# Substitutions in a nanobody against a RidA family protein

The target was a RidA family protein from Pseudomonadota.

Target sequence: MHIERFEVVKRRAEMALHGNTVYIGGQVADDPSGDIQDQTRQILENIDRLLQSVGSDRGQVLSVRILLAHREDYAGLNQVWDQWFPEGRAPTRACSLAELIDPRWRVEMIVVAARPQ

Starting nanobody, numbered sequentially: QVQLQESGGGLVQAGGSLRLSCAASGTIESYSMEGWYRQAPGKQREWVAGISSSGSTLYADFVKGRFTISRDNAKNTVFLQMNSLKPEDTAVYYCNRYSFSRRRSEFPWGKGTQVTVSS

In silico complex, binder last:
């Protein structure tokens, strides 16, 4: 199967496609000045935009690994998360504490999704 | 500010061809993907084809082999060559751009261009 890579720089690509599978690079809020809810919303909206550009959508997300900077942010993360996915289409999920590279980032998401044939 | 304008639609008999154009005007913003979408009456807008900034092309299954997306960088214009048109291709066709940049707004949708395929 052919691999397509998008926005390739020396260190990384922003997105890769292999067949009907979409791999999205780690997503953090563009403006990390807000609370966990604001940062989570920015990330999920950006994932939506990336998916739409290749004919996918949020109902086709397969898996999300969540790196959370502060344990106390778990409830606020879930407040936004729980309203985001269509009923019955939540992806597989892992959420772990991690020290993120920029201390302003409260959350980072690593996403794998499907796209229609 | 960039504005996208679709053109090239019209009435054509089944089996015929049309070439759609998407011209951008104004200040060019960086983008990662340009795409064509269509919306038939009473249906949701659906993705048809995309072309990346590096020239890679992607197609929805329902148009593979019939439609070809291309870009003329000198004219900042994206084309959709539509061959072997079927009545079910009847729709308003829209183009749009997406940026993987974290700070870019999405472009507003244009008026589109009507494609009507008669049996």
């Amino acid at each position: 199967m052919h691999i397509e890579r998008f926005e390739v720089v020396k260190r990384r690509a922003e997105m890769a496609l292999h067949g009907n599978t979409v791999y999205i690079g780690g997503q953090v809020a563009d403006d990390p000045s807000g609370d966990i809810q604001d940062q989570t919303r920015q990330i999920l909206e950006n994932i939506d935009r990336l998916l739409q550009s290749v004919g996918s959508d949020r109902g086709q997300v397969l898996s999300v690994r969540i790196l959370l900077a502060h344990r106390e942010d778990y409830a606020g993360l879930n407040q936004v998360w729980d309203q985001w996915f269509p009923e019955g289409r939540a992806p597989t999920r892992a959420c772990s504490l991690a020290e993120l590279i920029d201390p302003r980032w409260r959350v980072e998401m690593i996403v794998v999704a499907a796209r229609p044939q | 500010q960039v504005q996208l304008q679709e053109s090239g639609g019209g009435l054509v008999q089944a089996g015929g061809s049309l070439r759609l154009s998407c011209a951008a005007s104004g200040t060019i913003e960086s983008y990662s993907m340009e795409g064509w979408y269509r919306q038939a009456p009473g249906k949701q807008r659906e993705w048809v084809a995309g072309i990346s900034s590096s020239g890679s092309t992607l197609y929805a299954d329902f148009v593979k082999g019939r439609f070809t997306i291309s870009r003329d960088n000198a004219k900042n214009t994206v084309f959709l060559q539509m061959n072997s048109l079927k009545p079910e291709d009847t729709a308003v066709y829209y183009c749009n751009r997406y940026s993987f940049s974290r700070r870019r707004s999405e472009f507003p949708w244009g008026k589109g261009t009507q494609v009507t395929v008669s049996s």

All structures and outcomes were computed predictions, and none was measured.

## Step 1: Tyrosine 31 to arginine and methionine 33 to isoleucine

Changing tyrosine 31 to arginine and methionine 33 to isoleucine, both in CDR1, was predicted to improve binding greatly. Tyr31 had only grazed target Glu7, whereas Arg31 formed salt bridges with target Glu7 and Glu14. Ile33 kept methionine's packing against target Phe6 and Ser53. Elsewhere, binder Ser32 lost its hydrogen bond to target Glu7, and binder Arg103 gained hydrogen bonds to target Gln27 and the Val28 backbone. Charge pairing plausibly helped, although neither substitution was tested alone. This variant became the incumbent.

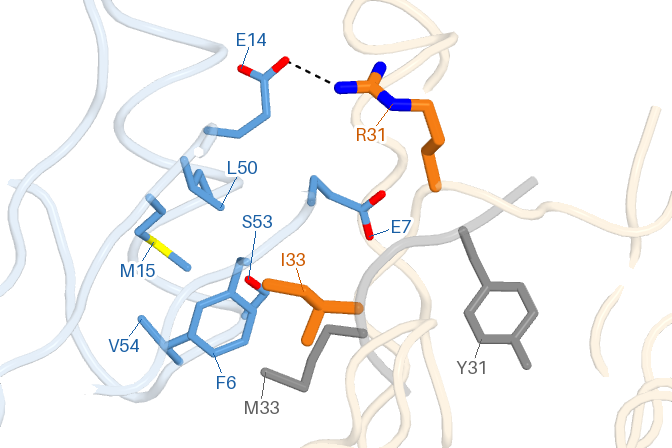
Tyrosine 31 to arginine and methionine 33 to isoleucine near target Phe6, Glu7, Glu14 and Ser53, with old side chains gray, new ones orange and target residues blue. In every panel, a dashed line is a polar contact in that particular model; some don't hold up in repeat predictions, and the text doesn't count them.

## Step 2: Arginine 103 to proline

The binder carrying arginine 103 to proline was predicted to underperform the incumbent. In CDR3, Arg103 had hydrogen-bonded to target Gln27 and Val28, packed against Asn46 and paired with Asp30, while its backbone bonded to target Arg49. Proline, lacking both charge and hydrogen-bond donors, merely brushed Asp30. Binder Arg104 traded its salt bridge with target Asp31 for one with Glu45, apparently insufficient compensation.

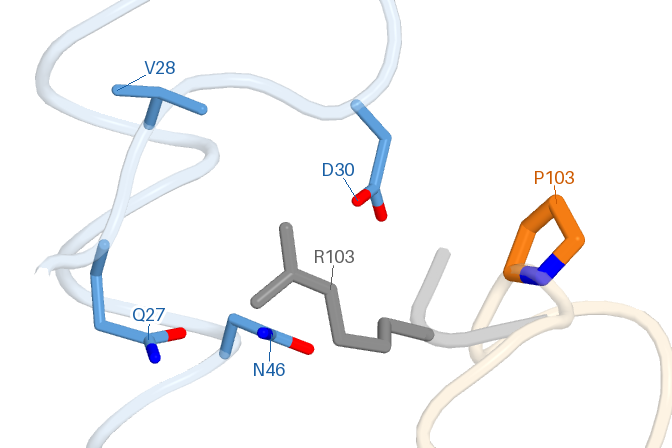
Arginine 103 to proline beside target Gln27, Val28, Asp30 and Asn46.

## Step 3: Arginines 103 and 104 to glycine

With arginines 103 and 104 both changed to glycine, the modelled binder associated far less readily than the incumbent. Arg104 had lain against target Asp30, Asp31 and Gln42, forming a salt bridge with Asp31. Neither glycine held a steady contact, and the pose shifted. Stripping the positive charges from this acidic target loop probably removed an anchor.

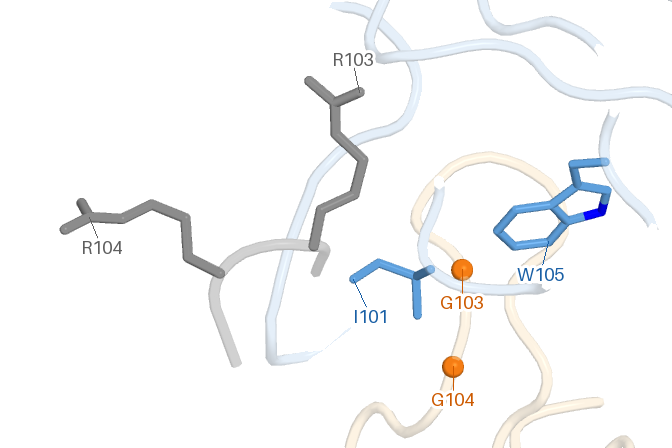
Arginines 103 and 104 to glycine, with the old binder overlaid on the new pose near target Ile101 and Trp105.

## Step 4: Serine 32 to glycine and arginine 104 to threonine

Judged against the incumbent, serine 32 to glycine with arginine 104 to threonine conferred greatly diminished predicted binding. Position 32 skimmed target Glu7 either way. Short, neutral Thr104 lost arginine's contacts with target Asp30, Asp31 and Gln42, making only a backbone hydrogen bond to target Arg49. That loss was the likelier cause, though glycine could also have loosened CDR1.

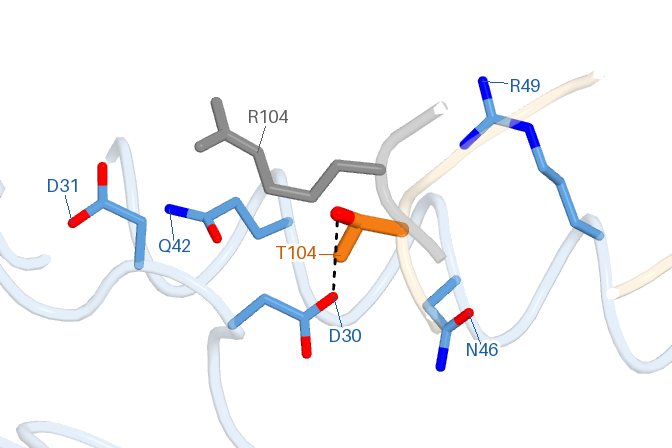
Arginine 104 to threonine near target Asp30, Asp31, Gln42 and Arg49.

## Step 5: Isoleucine 33 to tryptophan and leucine 58 to tyrosine

Relative to the incumbent, isoleucine 33 to tryptophan with leucine 58 to tyrosine made a far poorer predicted binder. Ile33 had rested on target Phe6 and Ser53, and Leu58, in CDR2, on target Leu17 and Val54. The variant could not be placed reliably, so its contacts were unknown. Either aromatic ring might have been too bulky.

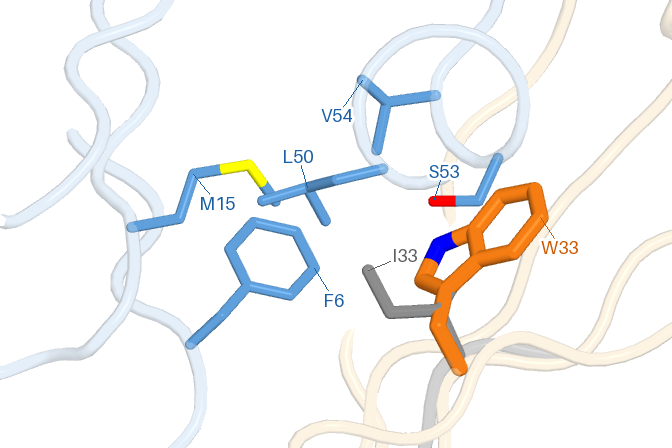
Isoleucine 33 to tryptophan, overlaid on the earlier pose near target Phe6, Met15 and Ser53.

## Step 6: Serine 56 to threonine

When serine 56 to threonine was evaluated, the binder was predicted to bind more strongly than the incumbent. In CDR2, Ser56 had hydrogen-bonded to Glu4 on a target strand, and Thr56 packed against that residue instead. The added methyl group may have improved the fit, although this exchange did not clearly explain the gain. The variant became the incumbent.

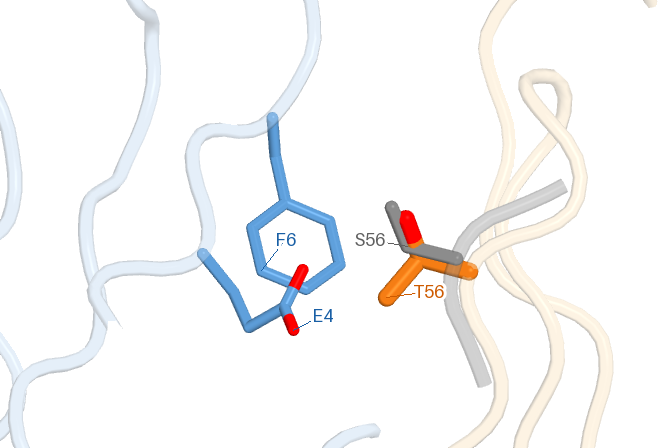
Serine 56 to threonine beside target Glu4 and Phe6.

## Step 7: Arginine 103 to glutamate

Changing arginine 103 to glutamate was expected to compromise binding severely. Glu103 kept none of arginine's contacts, and binder Arg31 and Arg104 lost their respective salt bridges to target Glu7 and Asp31. Repulsion from target Asp30 probably compounded the loss of arginine's hydrogen bonds.

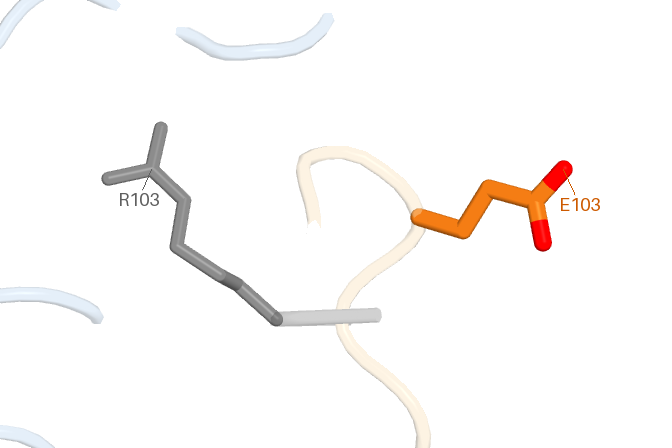
Arginine 103 to glutamate, with the old binder overlaid on the new pose and no target residue close enough to draw.

## Step 8: Serine 30 to tyrosine and arginine 103 to histidine

The binder carrying serine 30 to tyrosine and arginine 103 to histidine fell far below the incumbent in predicted binding. Ser30 had scarcely reached target Glu7, and neither new residue made a lasting contact. The pose moved, with binder Arg104 switching its salt bridge from target Asp31 to Asp30. Histidine, shorter and mostly neutral, seemed a poor substitute for arginine, but tyrosine's share could not be separated.

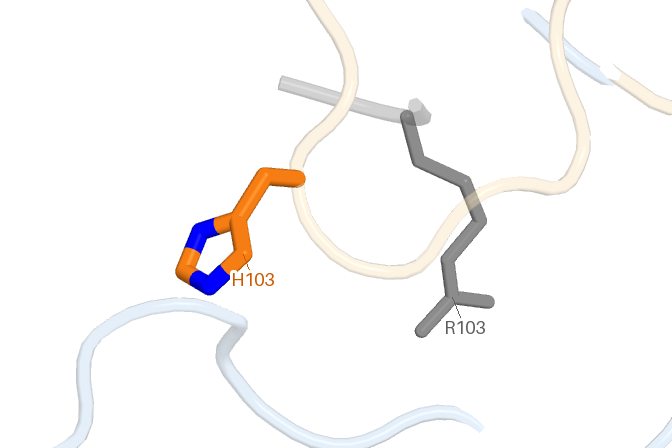
Arginine 103 to histidine, with the old binder overlaid on the new pose and no target residue close enough to draw.

## Step 9: Leucine 58 to phenylalanine

The leucine 58 to phenylalanine variant was predicted to associate far less readily than the incumbent. Leucine had fitted against target Leu17 and Val54, whereas phenylalanine yielded no dependable pose. Both are hydrophobic, so size or shape was the likely obstacle, consistent with the tyrosine in step 5.

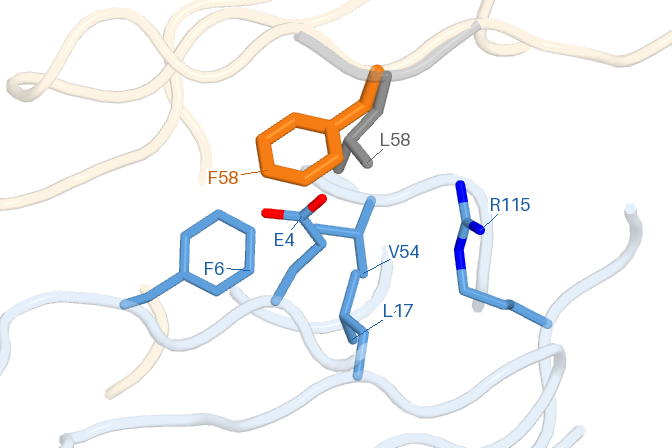
Leucine 58 to phenylalanine, overlaid on the earlier pose near target Leu17 and Val54.

## Step 10: Tyrosine 98 to glycine

Judged against the incumbent, tyrosine 98 to glycine sharply diminished predicted binding. In CDR3, Tyr98 had lain along a target helix, contacting Asn46, Arg49, Leu50 and Ser53 and hydrogen-bonding to Asn46. With glycine, no credible complex emerged. Removing the side chain presumably sacrificed that fit and may have made the loop more flexible.

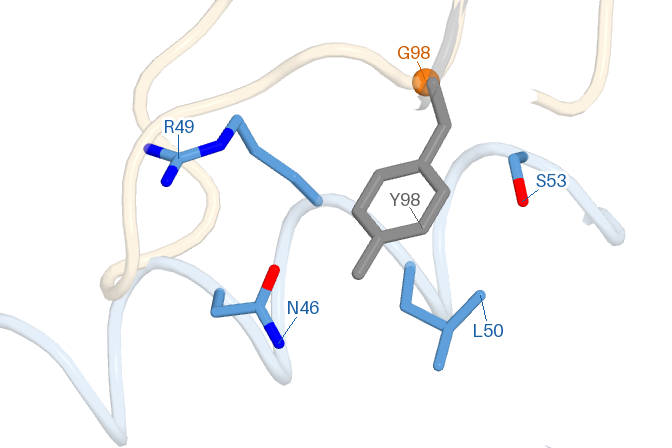
Tyrosine 98 to glycine, overlaid on the earlier pose near target Asn46, Arg49, Leu50 and Ser53.

## Step 11: Tyrosine 98 to phenylalanine

Relative to the incumbent, tyrosine 98 to phenylalanine made a much poorer predicted binder. The ring still met target Arg49 and Ser53 but lost Asn46 and Leu50. Binder Trp47 and Arg103 also lost hydrogen bonds to the target backbone. Since only a hydroxyl had been removed, its bond to Asn46 probably helped seat the ring.

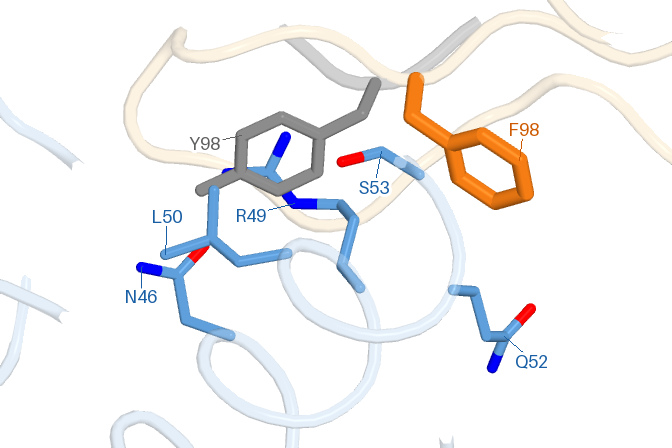
Tyrosine 98 to phenylalanine beside target Asn46, Arg49, Leu50 and Ser53.

## Step 12: Phenylalanine 100 and arginine 103 to leucine

Evaluated together, phenylalanine 100 to leucine and arginine 103 to leucine gave much weaker predicted binding than the incumbent. Phe100, in CDR3, had packed against target Glu7, Glu14 and Leu50. The variant's placement was too uncertain to assign contacts. Losing Arg103's polar bonds might have sufficed, so the value of Phe100 remained unresolved.

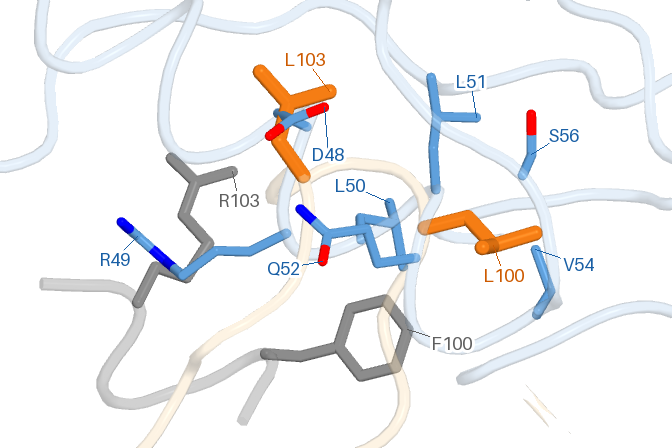
Phenylalanine 100 and arginine 103 to leucine, overlaid on the earlier pose near target Asp48, Arg49, Leu50 and Gln52.

## Step 13: Tyrosine 98 to alanine

Changing tyrosine 98 to alanine was expected to compromise binding. Ala98 touched target Arg49 and Leu50 but not Asn46 or Ser53. Binder Arg103 lost its bonds to target Gln27 and Val28, while binder Arg31 lost its salt bridge to target Glu7 and approached the like-charged target Arg12. The contacts did not explain why alanine cost less than phenylalanine.

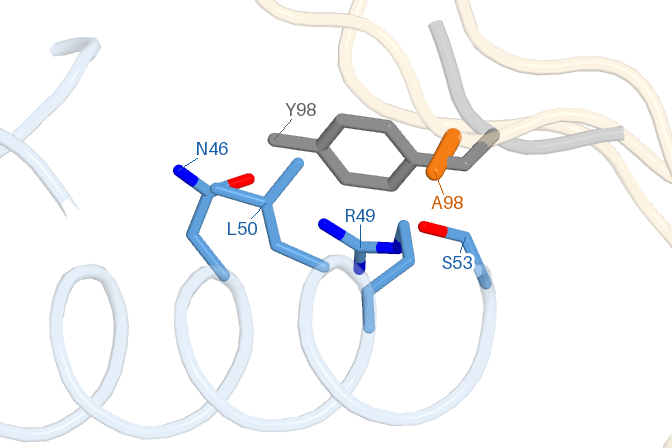
Tyrosine 98 to alanine beside target Asn46, Arg49, Leu50 and Ser53.

## Step 14: Arginine 31 to glutamate

The binder carrying arginine 31 to glutamate was predicted to underperform the incumbent by a wide margin. Glu31 still lay against target Glu7, but like charges now faced each other, and the salt bridges to target Glu7 and Glu14 were gone. Binder Arg103 also lost hydrogen bonds. This isolated reversal suggested that the acidic patch favored a positive partner.

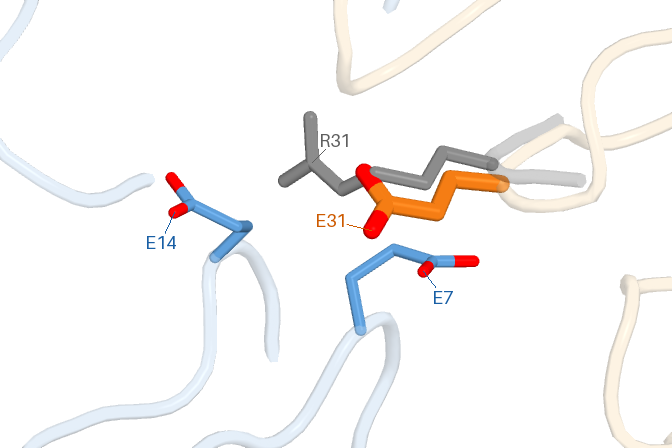
Arginine 31 to glutamate beside target Glu7 and Glu14.

## Step 15: Isoleucine 33 to tyrosine

The isoleucine 33 to tyrosine variant was predicted to associate much less readily than the incumbent. As with the tryptophan variant, no trustworthy pose was found. The space by target Phe6 and Ser53, which had accepted methionine and isoleucine, appeared too tight for an aromatic ring.

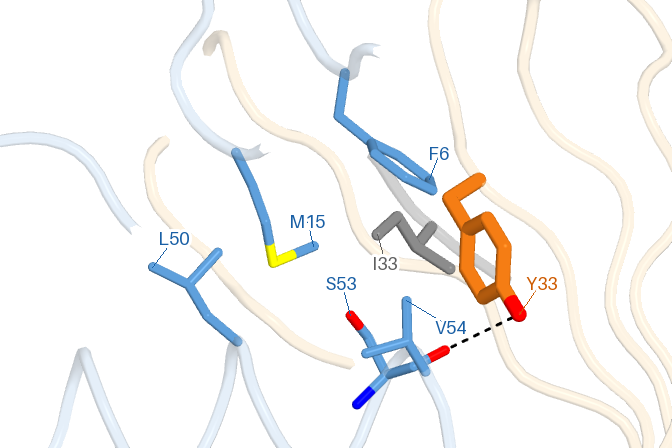
Isoleucine 33 to tyrosine, overlaid on the earlier pose near target Phe6, Ser53 and Val54.

## Step 16: Glutamate 106 to serine

Judged against the incumbent, glutamate 106 to serine conferred essentially no change in predicted binding. This CDR3 position lost its salt bridge to target Arg49 and made no steady contact, while framework Trp47 gained packing against target Ser53. The bridge either contributed little or was offset. The incumbent was retained.

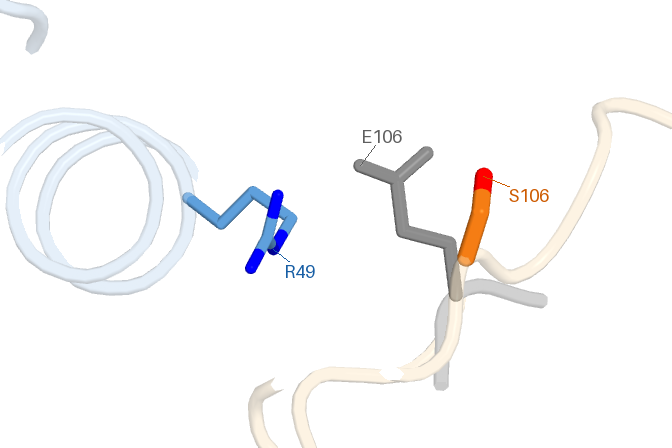
Glutamate 106 to serine beside target Arg49.

## Step 17: Arginine 31 and isoleucine 33 to leucine

Relative to the incumbent, arginine 31 to leucine with isoleucine 33 to leucine made a poorer predicted binder. Leu31 packed against target Glu7 without forming salt bridges, Leu33 preserved isoleucine's contacts, and binder Thr56 moved from target Glu4 to Phe6. The missing charge was the likelier cause, and a penalty milder than glutamate's fitted a loss of attraction without added repulsion.

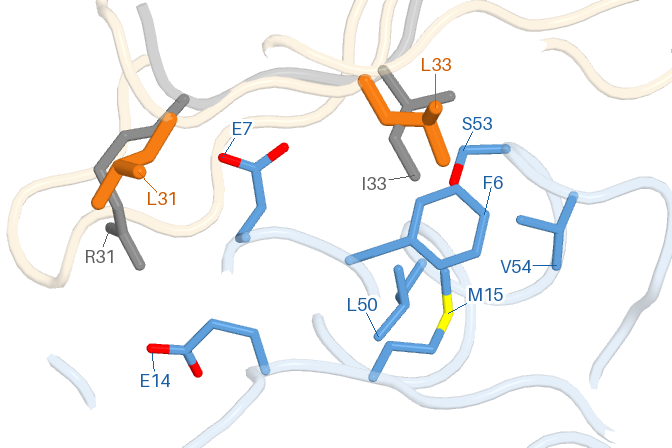
Arginine 31 and isoleucine 33 to leucine near target Phe6, Glu7, Glu14 and Ser53.

## Step 18: Tyrosine 98 to leucine

When tyrosine 98 to leucine was evaluated, predicted binding was far weaker than the incumbent's. Leu98 packed against target Arg49, Leu50 and Ser53 but missed Asn46, and binder Arg103 lost its bonds to target Gln27 and Val28. Every replacement with a reliable pose had lost Asn46 and disturbed Arg103, suggesting that tyrosine helped organize CDR3.

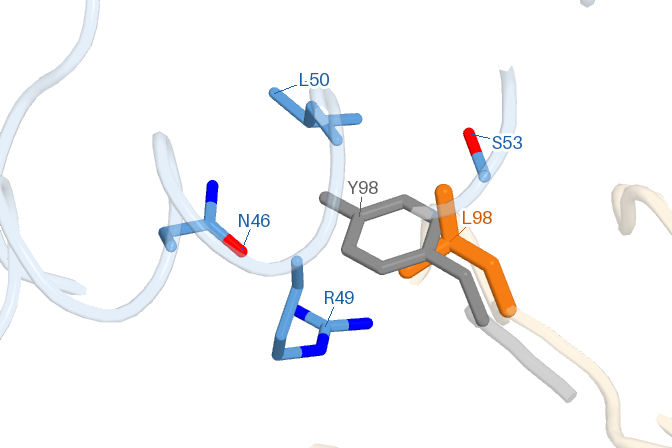
Tyrosine 98 to leucine beside target Asn46, Arg49, Leu50 and Ser53.

## The final design and the target's preferences

The best design was the incumbent from step 6, carrying tyrosine 31 to arginine, methionine 33 to isoleucine and serine 56 to threonine. It had a confidently modelled interface and far better predicted binding than the start.

Final sequence: QVQLQESGGGLVQAGGSLRLSCAASGTIESRSIEGWYRQAPGKQREWVAGISSSGTTLYADFVKGRFTISRDNAKNTVFLQMNSLKPEDTAVYYCNRYSFSRRRSEFPWGKGTQVTVSS

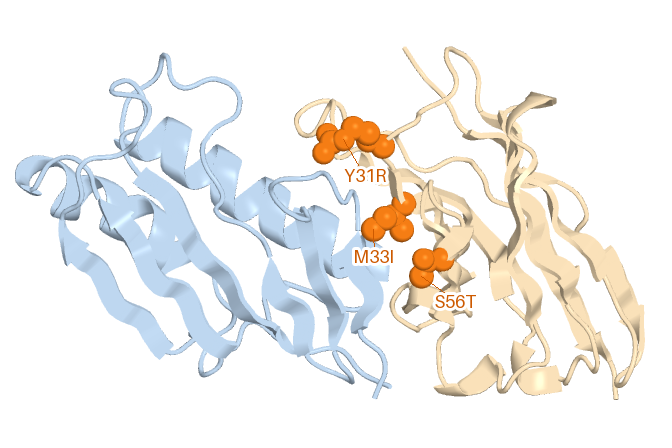
The final complex, with the target pale blue, the binder pale orange and the substituted side chains as orange spheres.

The predictions favored positive charge at both acidic patches: binder Arg31 facing target Glu7 and Glu14, and binder Arg103 and Arg104 facing target Asp30 and Asp31. Along the target helix they favored Tyr98, with its hydroxyl available to target Asn46. They also favored aliphatic side chains at binder positions 33 and 58, against target Phe6 and Leu17 respectively, and threonine over serine at position 56. Binder Phe100 contributed packing but was never varied alone, and Glu106 appeared dispensable.

The predictions disfavored acidic residues at positions 31 and 103, aromatic rings at 33 and 58, and every tested replacement of Tyr98 or Arg103.